Researcher: The target is p53 and DNA damage-regulated protein 1 from Diptera. Its site is mostly helical, with some loops, and the design is an 85-residue minibinder.

Target sequence: MSKTTEQKCMEILKSTEEVADKVLVNKQELVALDKRRQQNREAIRELEKNTDNSEKKVWTTIGSMLVKMDRAKALELLKKDQQQIEREIQILQSDQKILVNKHRDLEHFNPYTGTHLKPLDPKEFSALKANLPML

Starting binder: DGRRRRRYEEEIQRLIELVARLLAQADPDDPGVIEVLAALEVFLESALRRIARTDDAEDQRQIARRARTIVREILQQIADSRRSQ

Structure prediction before any mutation:
């Protein structure tokens, strides 16, 4: 064991910071993708209700672009975009599980050594407890 | 709502104040402890920024809870290291 206590603490803080940021960013991306998925579902359903005029041109939003095209082509592109969104969601959900588990493991920094942590100096612990909510 | 967010921010602010007090009282001849406490303060400031960047109450709660946990664990490790020397 060549690492000092200080080096271990610095590494835990750095790793926890990086993982915490990634967890939050991934969640925000999942929310954005889910919103796009729901919008695409609505657009697809609307276009499918009126299938008897497939050559009629419509304005279609795909991602952030607004494009004028045949209704049949719009359905095809929206369904392809929906498939891509579903794949991206699955990837991010898998990544999120890994990140959340990593975050939890960092949070439990050596809690199961087979012995309980040694008591803190009462003055140090009293100062800590005075500034923390009850557990 | 903003009231709940403020409560979590206040919890982290109290941890920052605790760390700042410990840093002010740290032995100037112990640069390792000073470095860790300074890094812990930076980590807590970053946690405040993360709380501000999400409206999800569960995210805010977890950020605050994890900040409390890491402060306790880091301070325990330092205390254990100095006591066993």
């Amino acid at each position: 064991m060549s690492k000092t206590t200080e080096q271990k603490c610095m590494e835990i803080l750095k790793s926890t910071e990086e993982v915490a940021d990634k967890v939050l960013v991934n969640k925000q991306e999942l929310v954005a993708l889910d919103k796009r998925r729901q919008q695409n579902r609505e657009a697809i359903r609307e276009l499918e209700k009126n299938t008897d005029n497939s050559e009629k041109k419509v304005w279609t939003t795909i991602g952030s672009m607004l494009v004028k095209m045949d209704r049949a082509k719009a359905l095809e592109l929206l369904k392809k975009d929906q498939q891509q969104i579903e794949r991206e969601i699955q990837i991010l959900q898998s990544d999120q599980k890994i990140l959340v588990n990593k975050h939890r493991d960092l949070e439990h920094f050596n809690p199961y050594t087979g012995t309980h942590l040694k008591p803190l100096d009462p003055k140090e612990f009293s100062a800590l407890k005075a500034n923390l909510p009850m557990l | 709502d903003g009231r709940r967010r403020r409560r979590y921010e206040e919890e982290i602010q109290r941890l920052i104040e605790l760390v700042a007090r410990l840093l002010a009282q740290a032995d100037p001849d112990d640069p390792g402890v000073i470095e860790v406490l300074a890094a812990l303060e930076v980590f807590l400031e970053s946690a405040l920024r993360r709380i501000a960047r999400t409206d999800d109450a569960e995210d805010q709660r977890q950020i605050a809870r994890r900040a409390r946990t890491i402060v306790r664990e880091i301070l325990q490790q330092i205390a254990d290291s100095r006591r066993s020397q």

How do they fit together?

Modeller: Every structure and binding effect here is computed, and none is measured. The binder's second helix lies along the target's Met10, Leu13 and Glu17, while its third reaches the target's His103, Glu107 and Phe109.

Researcher: Each round alters the running best binder. What comes of glutamine 62 to arginine and threonine 69 to serine, both in helix 3?

Modeller: Predicted affinity falls sharply, and the pair is dropped. Gln62 has no lasting contact, while Thr69 rests against the target's Glu107. The altered binder cannot be placed reliably, so the cause is unclear.

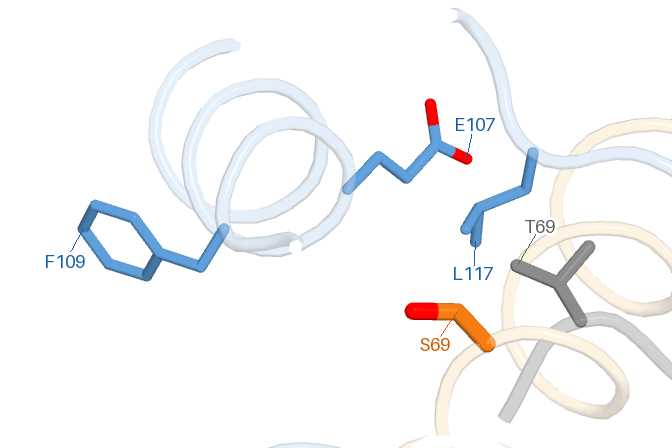
Threonine 69 to serine near the target's Glu107, Phe109 and Leu117, with the old side chain gray, the new orange and target residues blue. Only one of the repeated predictions is pictured each time, with dashes for its possible hydrogen bonds; the discussion ignores those that don't recur across predictions.

Researcher: What about glutamate 73 to threonine in helix 3, with arginine 82 to leucine?

Modeller: These are expected to help, and both are kept. Thr73 still touches the target's Phe109, perhaps more comfortably without a charge beside the ring. Leu82 gives up a salt bridge to the target's Glu6, while the binder's Asp30 and Val33 pick up the target's Met1. Neither change can be credited alone.

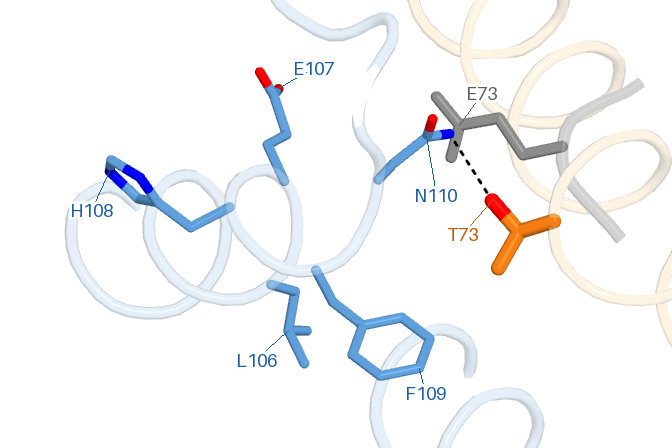
Glutamate 73 to threonine beside target residues Leu106 through Asn110.

Researcher: Next come glutamate 35 to arginine, isoleucine 63 to tyrosine, isoleucine 70 to threonine and glutamine 77 to leucine.

Modeller: Predicted affinity rises, so all four join the running best. In helix 2, Arg35 turns a like-charge pairing with the target's Glu6 into a salt bridge. In helix 3, Tyr63 reaches the target's Ala20 and His103, which isoleucine does not, and hydrogen-bonds to its Leu24 backbone. Leu77 adds the target's Pro111 to contacts with Lys8 and Cys9, while Thr70 loosens its hold on the target's Thr16. Better charge matching and added packing plausibly share the gain.

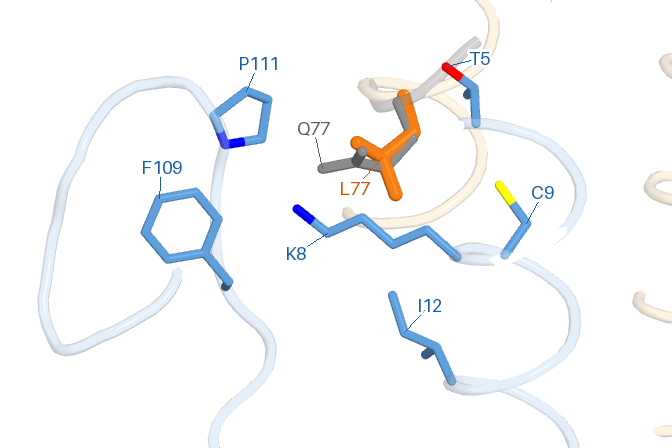
Glutamine 77 to leucine near the target's Lys8, Cys9 and Pro111.

Researcher: And alanine 26 to tryptophan, aspartate 30 to valine, arginine 50 to aspartate and leucine 75 to tryptophan?

Modeller: That set is expected to hurt badly and is discarded. Arg50, in helix 2, forms salt bridges with the target's Glu17 and Asp21; aspartate loses both and puts a negative charge near Asp21. Val30, in a loop, loses the hydrogen bond to the target's Met1 backbone. Both tryptophans reach the target's Leu132, but the charge reversal may outweigh that.

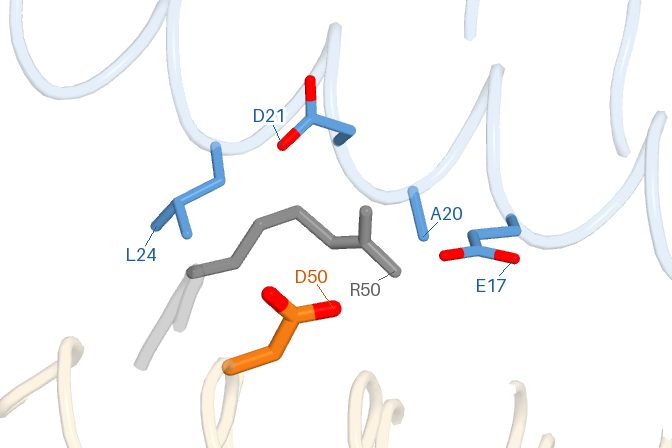
Arginine 50 to aspartate facing the target's Glu17, Ala20, Asp21 and Leu24.

Researcher: How do arginine 66 to lysine and isoleucine 78 to lysine fare in helix 3?

Modeller: Predicted affinity holds steady, and the running best stays. Lys66 keeps the hydrogen bond to the target's His103 backbone but trades those to Arg104 and Leu106 for a salt bridge with Glu107. Lys78 leaves the target's Met1 as the binder shifts. Gains and losses may cancel.

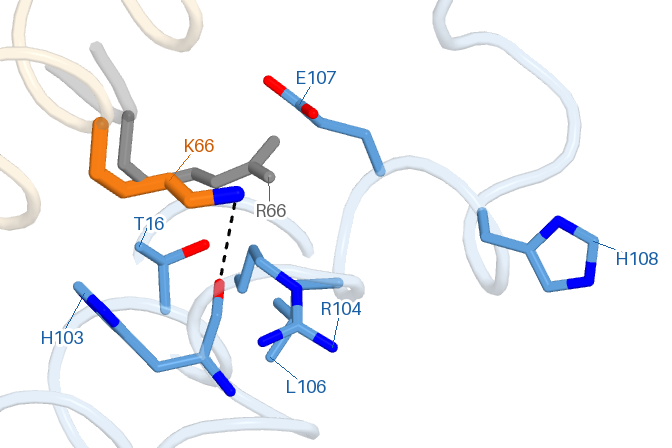
Arginine 66 to lysine near the target's His103, Leu106 and Glu107.

Researcher: Suppose we take leucine 22 to aspartate and arginine 53 to glutamine.

Modeller: They are expected to make little difference and are not kept. Asp22, in helix 1, gives up leucine's contacts with the target's Leu132 and Leu135, suggesting those are dispensable. Gln53, in helix 2, lies against the target's Leu24 as arginine does, a contact that needs no charge.

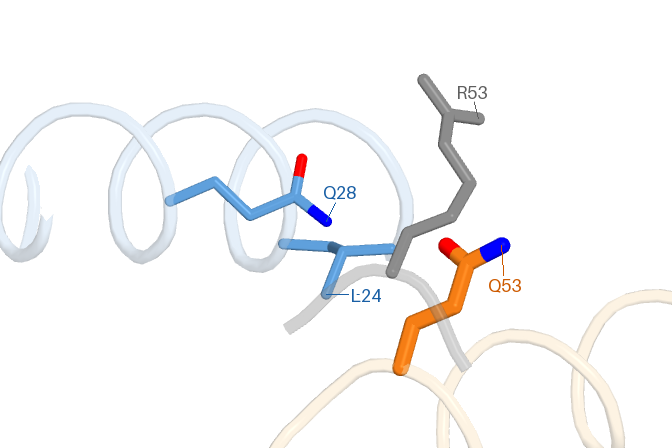
Arginine 53 to glutamine beside the target's Leu24 and Gln28.

Researcher: What happens with phenylalanine 43 to asparagine and serine 81 to valine?

Modeller: Predicted affinity falls steeply, and both are left behind. In helix 2, the Phe43 ring covers the target's Leu13, Thr16 and Glu17. Asparagine adds hydrogen bonds to Glu17 and the Leu13 backbone but packs only against Leu13. Val81, lacking a hydroxyl, loses serine's hydrogen bond to the target's Ser2 backbone. Either loss could matter.

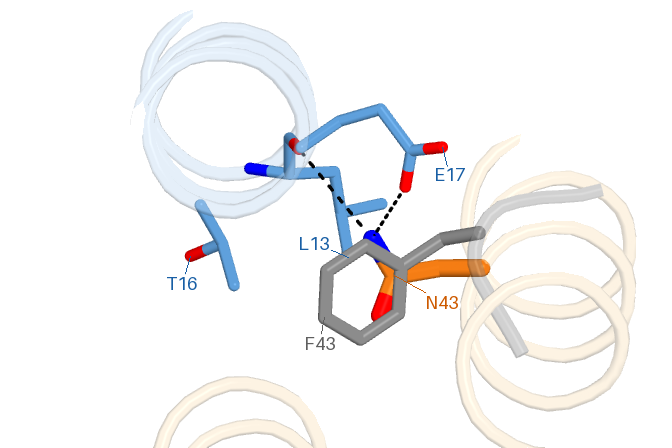
Phenylalanine 43 to asparagine against the target's Leu13, Thr16 and Glu17.

Researcher: Take arginine 53 to glutamine, arginine 72 to alanine, threonine 73 to leucine and aspartate 80 to glutamate.

Modeller: Together they are expected to hurt, so none carries forward. In helix 3, Ala72 loses arginine's reach to the target's Pro119 and Leu120, and Glu80 loses aspartate's hydrogen bond to its Tyr112. Leu73 swaps the target's His108 and Leu117 for Ile12 and Asn110. Gln53 now misses the target's Leu24, but its earlier tolerance points suspicion toward helix 3.

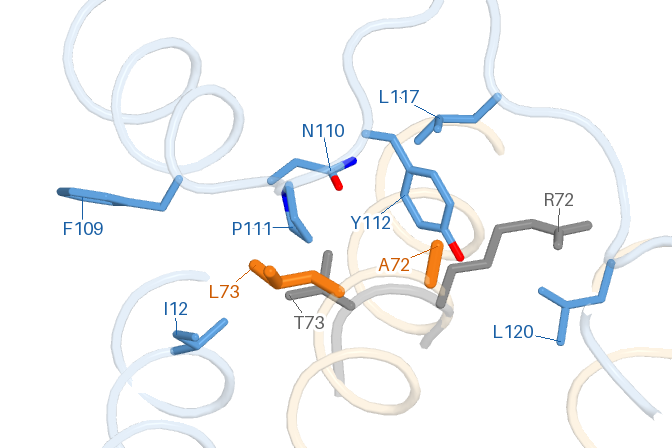
Threonine 73 to leucine and arginine 72 to alanine near the target's Ile12, Asn110, Leu117 and Leu120.

Researcher: What of valine 36 to alanine and aspartate 56 to glutamate?

Modeller: There is a large fall in predicted affinity, and the pair is rejected. Val36, in helix 2, sits among the target's Met1, Glu6 and Cys9; alanine reaches only Cys9. The binder's Asp30 and Val33 also lose Met1. Since Glu56 preserves its loop's salt bridge to the target's Lys27, lost bulk at 36 seems the likelier cause.

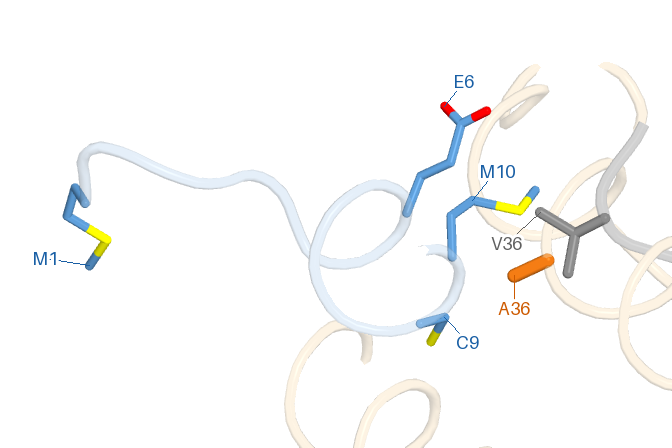
Valine 36 to alanine among the target's Met1, Glu6, Cys9 and Met10.

Researcher: And glutamine 25 to arginine with alanine 39 to threonine?

Modeller: Predicted affinity is essentially unchanged, so neither is adopted. Arg25, in helix 1, settles against the target's Leu135, which glutamine only grazes. Thr39, in helix 2, touches the target's Leu13 as well as Met10. There seems to be room for a slightly larger side chain, without evident benefit.

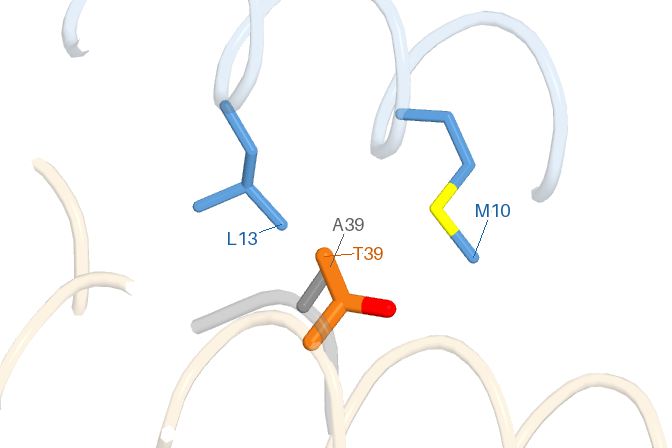
Alanine 39 to threonine beside the target's Met10 and Leu13.

Researcher: This round has leucine 40 to glutamate, aspartate 56 to lysine, arginine 66 to methionine and isoleucine 78 to methionine.

Modeller: The combination is expected to hurt severely and is set aside. The binder shifts, and all four positions lose their contacts. Glutamate likely suits the target's hydrophobic Leu13 poorly, and lysine cannot keep a salt bridge with its Lys27. The methionines may simply be carried away from the target's His103 and Met1 by the shift.

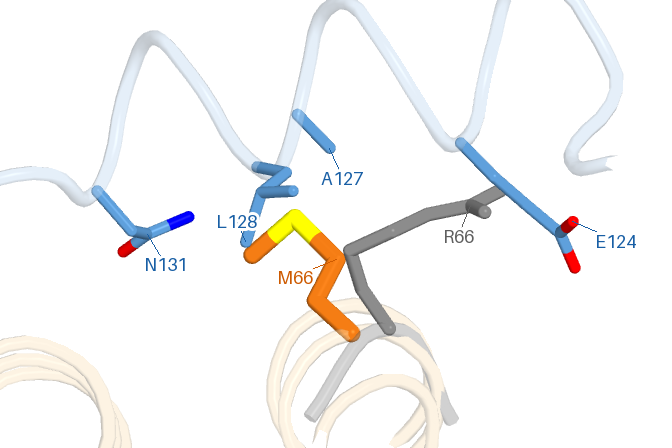
Arginine 66 to methionine, with the old binder overlaid on the new pose, near the target's Glu124, Ala127, Leu128 and Asn131.

Researcher: How about arginine 72 to alanine with serine 81 to aspartate?

Modeller: Predicted affinity falls, leaving the running best in place. Asp81 keeps serine's contacts and adds hydrogen bonds to the target's Ser2 and Thr5, but the binder moves and Ala72 again loses the target's Pro119 and Leu120. Both rounds with Ala72 fare worse, suggesting the long side chain matters, though neither isolates it.

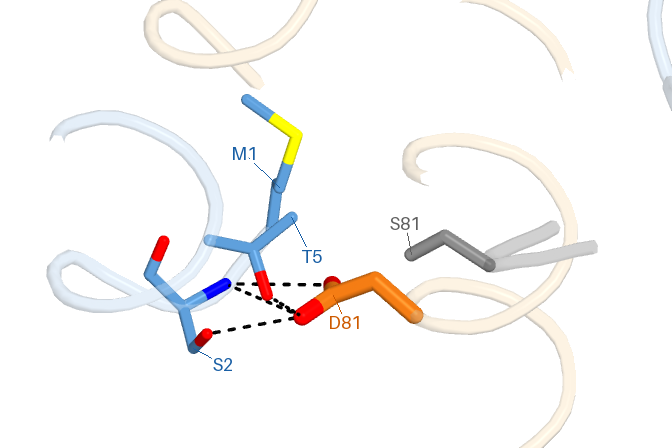
Serine 81 to aspartate near the target's Met1, Ser2 and Thr5.

Researcher: What follows from phenylalanine 43 to histidine and arginine 66 to valine?

Modeller: This pair is expected to help and enters the running best. His43 keeps a ring over the target's Leu13, Thr16 and Glu17 and adds a hydrogen bond to Glu17, perhaps supplying both the coverage asparagine lacks and the polarity phenylalanine lacks. Val66 gives up arginine's backbone hydrogen bonds but nestles against the target's His103, Leu106 and Glu107. The binder's Gln62, Arg65 and Thr69 gain contacts there too, so a compact residue may let helix 3 seat better. Either change could carry the gain.

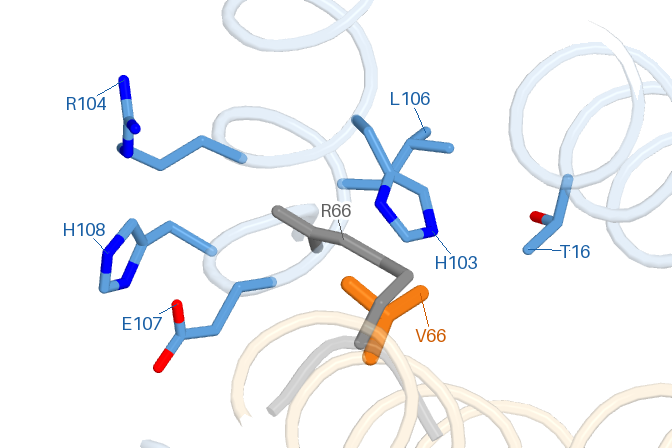
Arginine 66 to valine near the target's His103, Leu106 and Glu107.

Researcher: And threonine 69 to phenylalanine with valine 71 to methionine?

Modeller: Predicted affinity stays level, and neither is retained. Phe69 still touches the target's Glu107 but loses the hydrogen bond to its backbone. Met71 meets the target's Phe125 just as valine does. The added bulk finds no new partner.

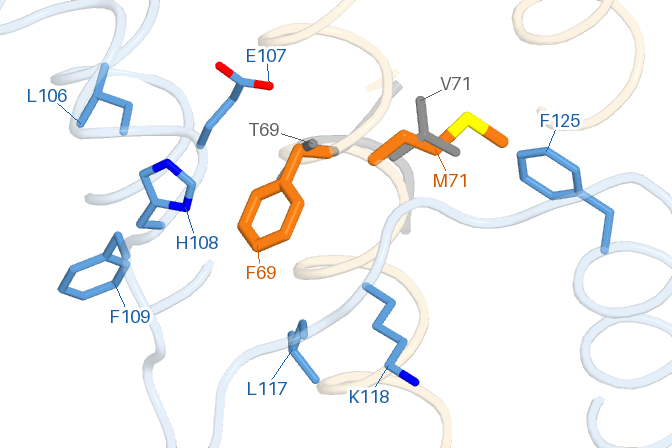
Threonine 69 to phenylalanine and valine 71 to methionine near the target's Glu107, Phe109 and Phe125.

Researcher: What about aspartate 27 to valine and serine 46 to asparagine?

Modeller: These are expected to hurt greatly and are dropped. Position 27, in a loop, has no stable contact before or after, and Asn46, in helix 2, keeps serine's hydrogen bond to the target's Glu17 while adding packing. Those contacts do not explain the result, though the binder shifts and its Asp30, Val33 and Val36 all release the target's Met1.

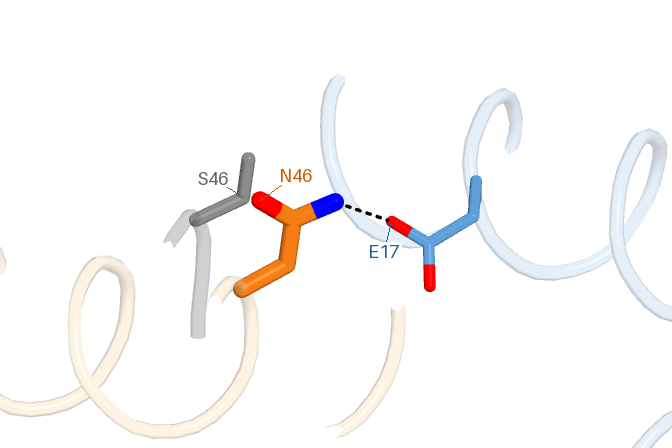
Serine 46 to asparagine beside the target's Glu17.

Researcher: Consider aspartate 30 to glutamate, valine 33 to alanine, threonine 70 to isoleucine and leucine 77 to methionine.

Modeller: The set is expected to be neutral and is not taken up. Glu30 keeps the hydrogen bond to the target's Met1 backbone, while Ala33 merely brushes Met1. Ile70 regains the target's Thr16, and Met77 exchanges its Pro111 and Tyr112 for Thr5 and Ile12. These look like even trades.

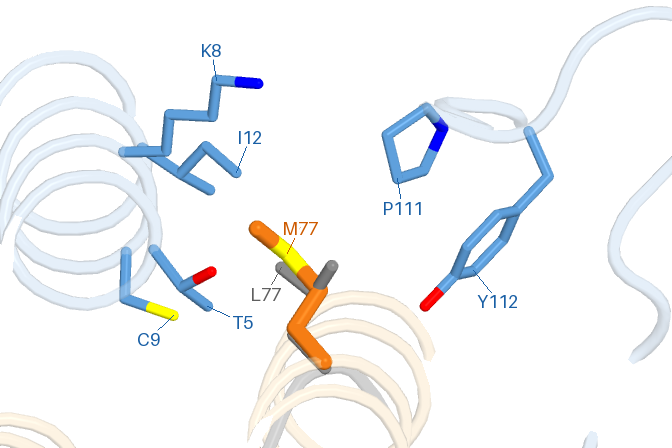
Leucine 77 to methionine among the target's Thr5, Lys8, Cys9, Ile12, Pro111 and Tyr112.

Researcher: Which design is best overall?

Modeller: The one from round 13, with predicted affinity far above the start and a confidently modelled interface. It carries Arg35, His43, Tyr63, Val66, Thr70, Thr73, Leu77 and Leu82.

Final binder: DGRRRRRYEEEIQRLIELVARLLAQADPDDPGVIRVLAALEVHLESALRRIARTDDAEDQRQYARVARTTVRTILQLIADSLRSQ

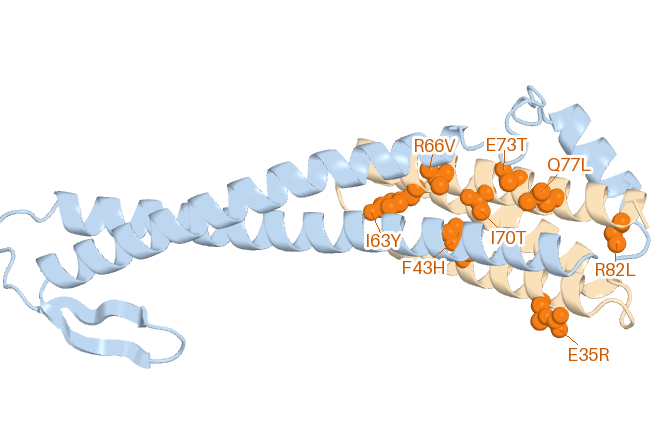
The whole final complex, with the target pale blue, the binder pale orange and side chains differing from the start as orange spheres.

Researcher: So what does this target want?

Modeller: Because changes come in groups, single positions remain inferences. On the binder's helix 2, the predictions favor hydrophobic Val36 and Leu40 against the target's Cys9 and Leu13, a hydrogen-bonding ring at 43, and arginines at 35 and 50 facing the target's Glu6 and Glu17. An acid at binder position 56 suits the target's Lys27.

On helix 3, they favor Tyr63 and compact Val66 around the target's His103, a long side chain at 72, threonine at 73, and leucine or methionine at 77 by the target's Lys8 and Cys9. Serine remains the safer choice at binder positions 46 and 81.

They disfavor shrinking binder residues 36 or 72, removing the ring at 43, putting an acid at 40, and reversing the charge at 50 or 56. Extra hydrogen bonds alone do not ensure higher predicted affinity when packing is lost or the binder shifts.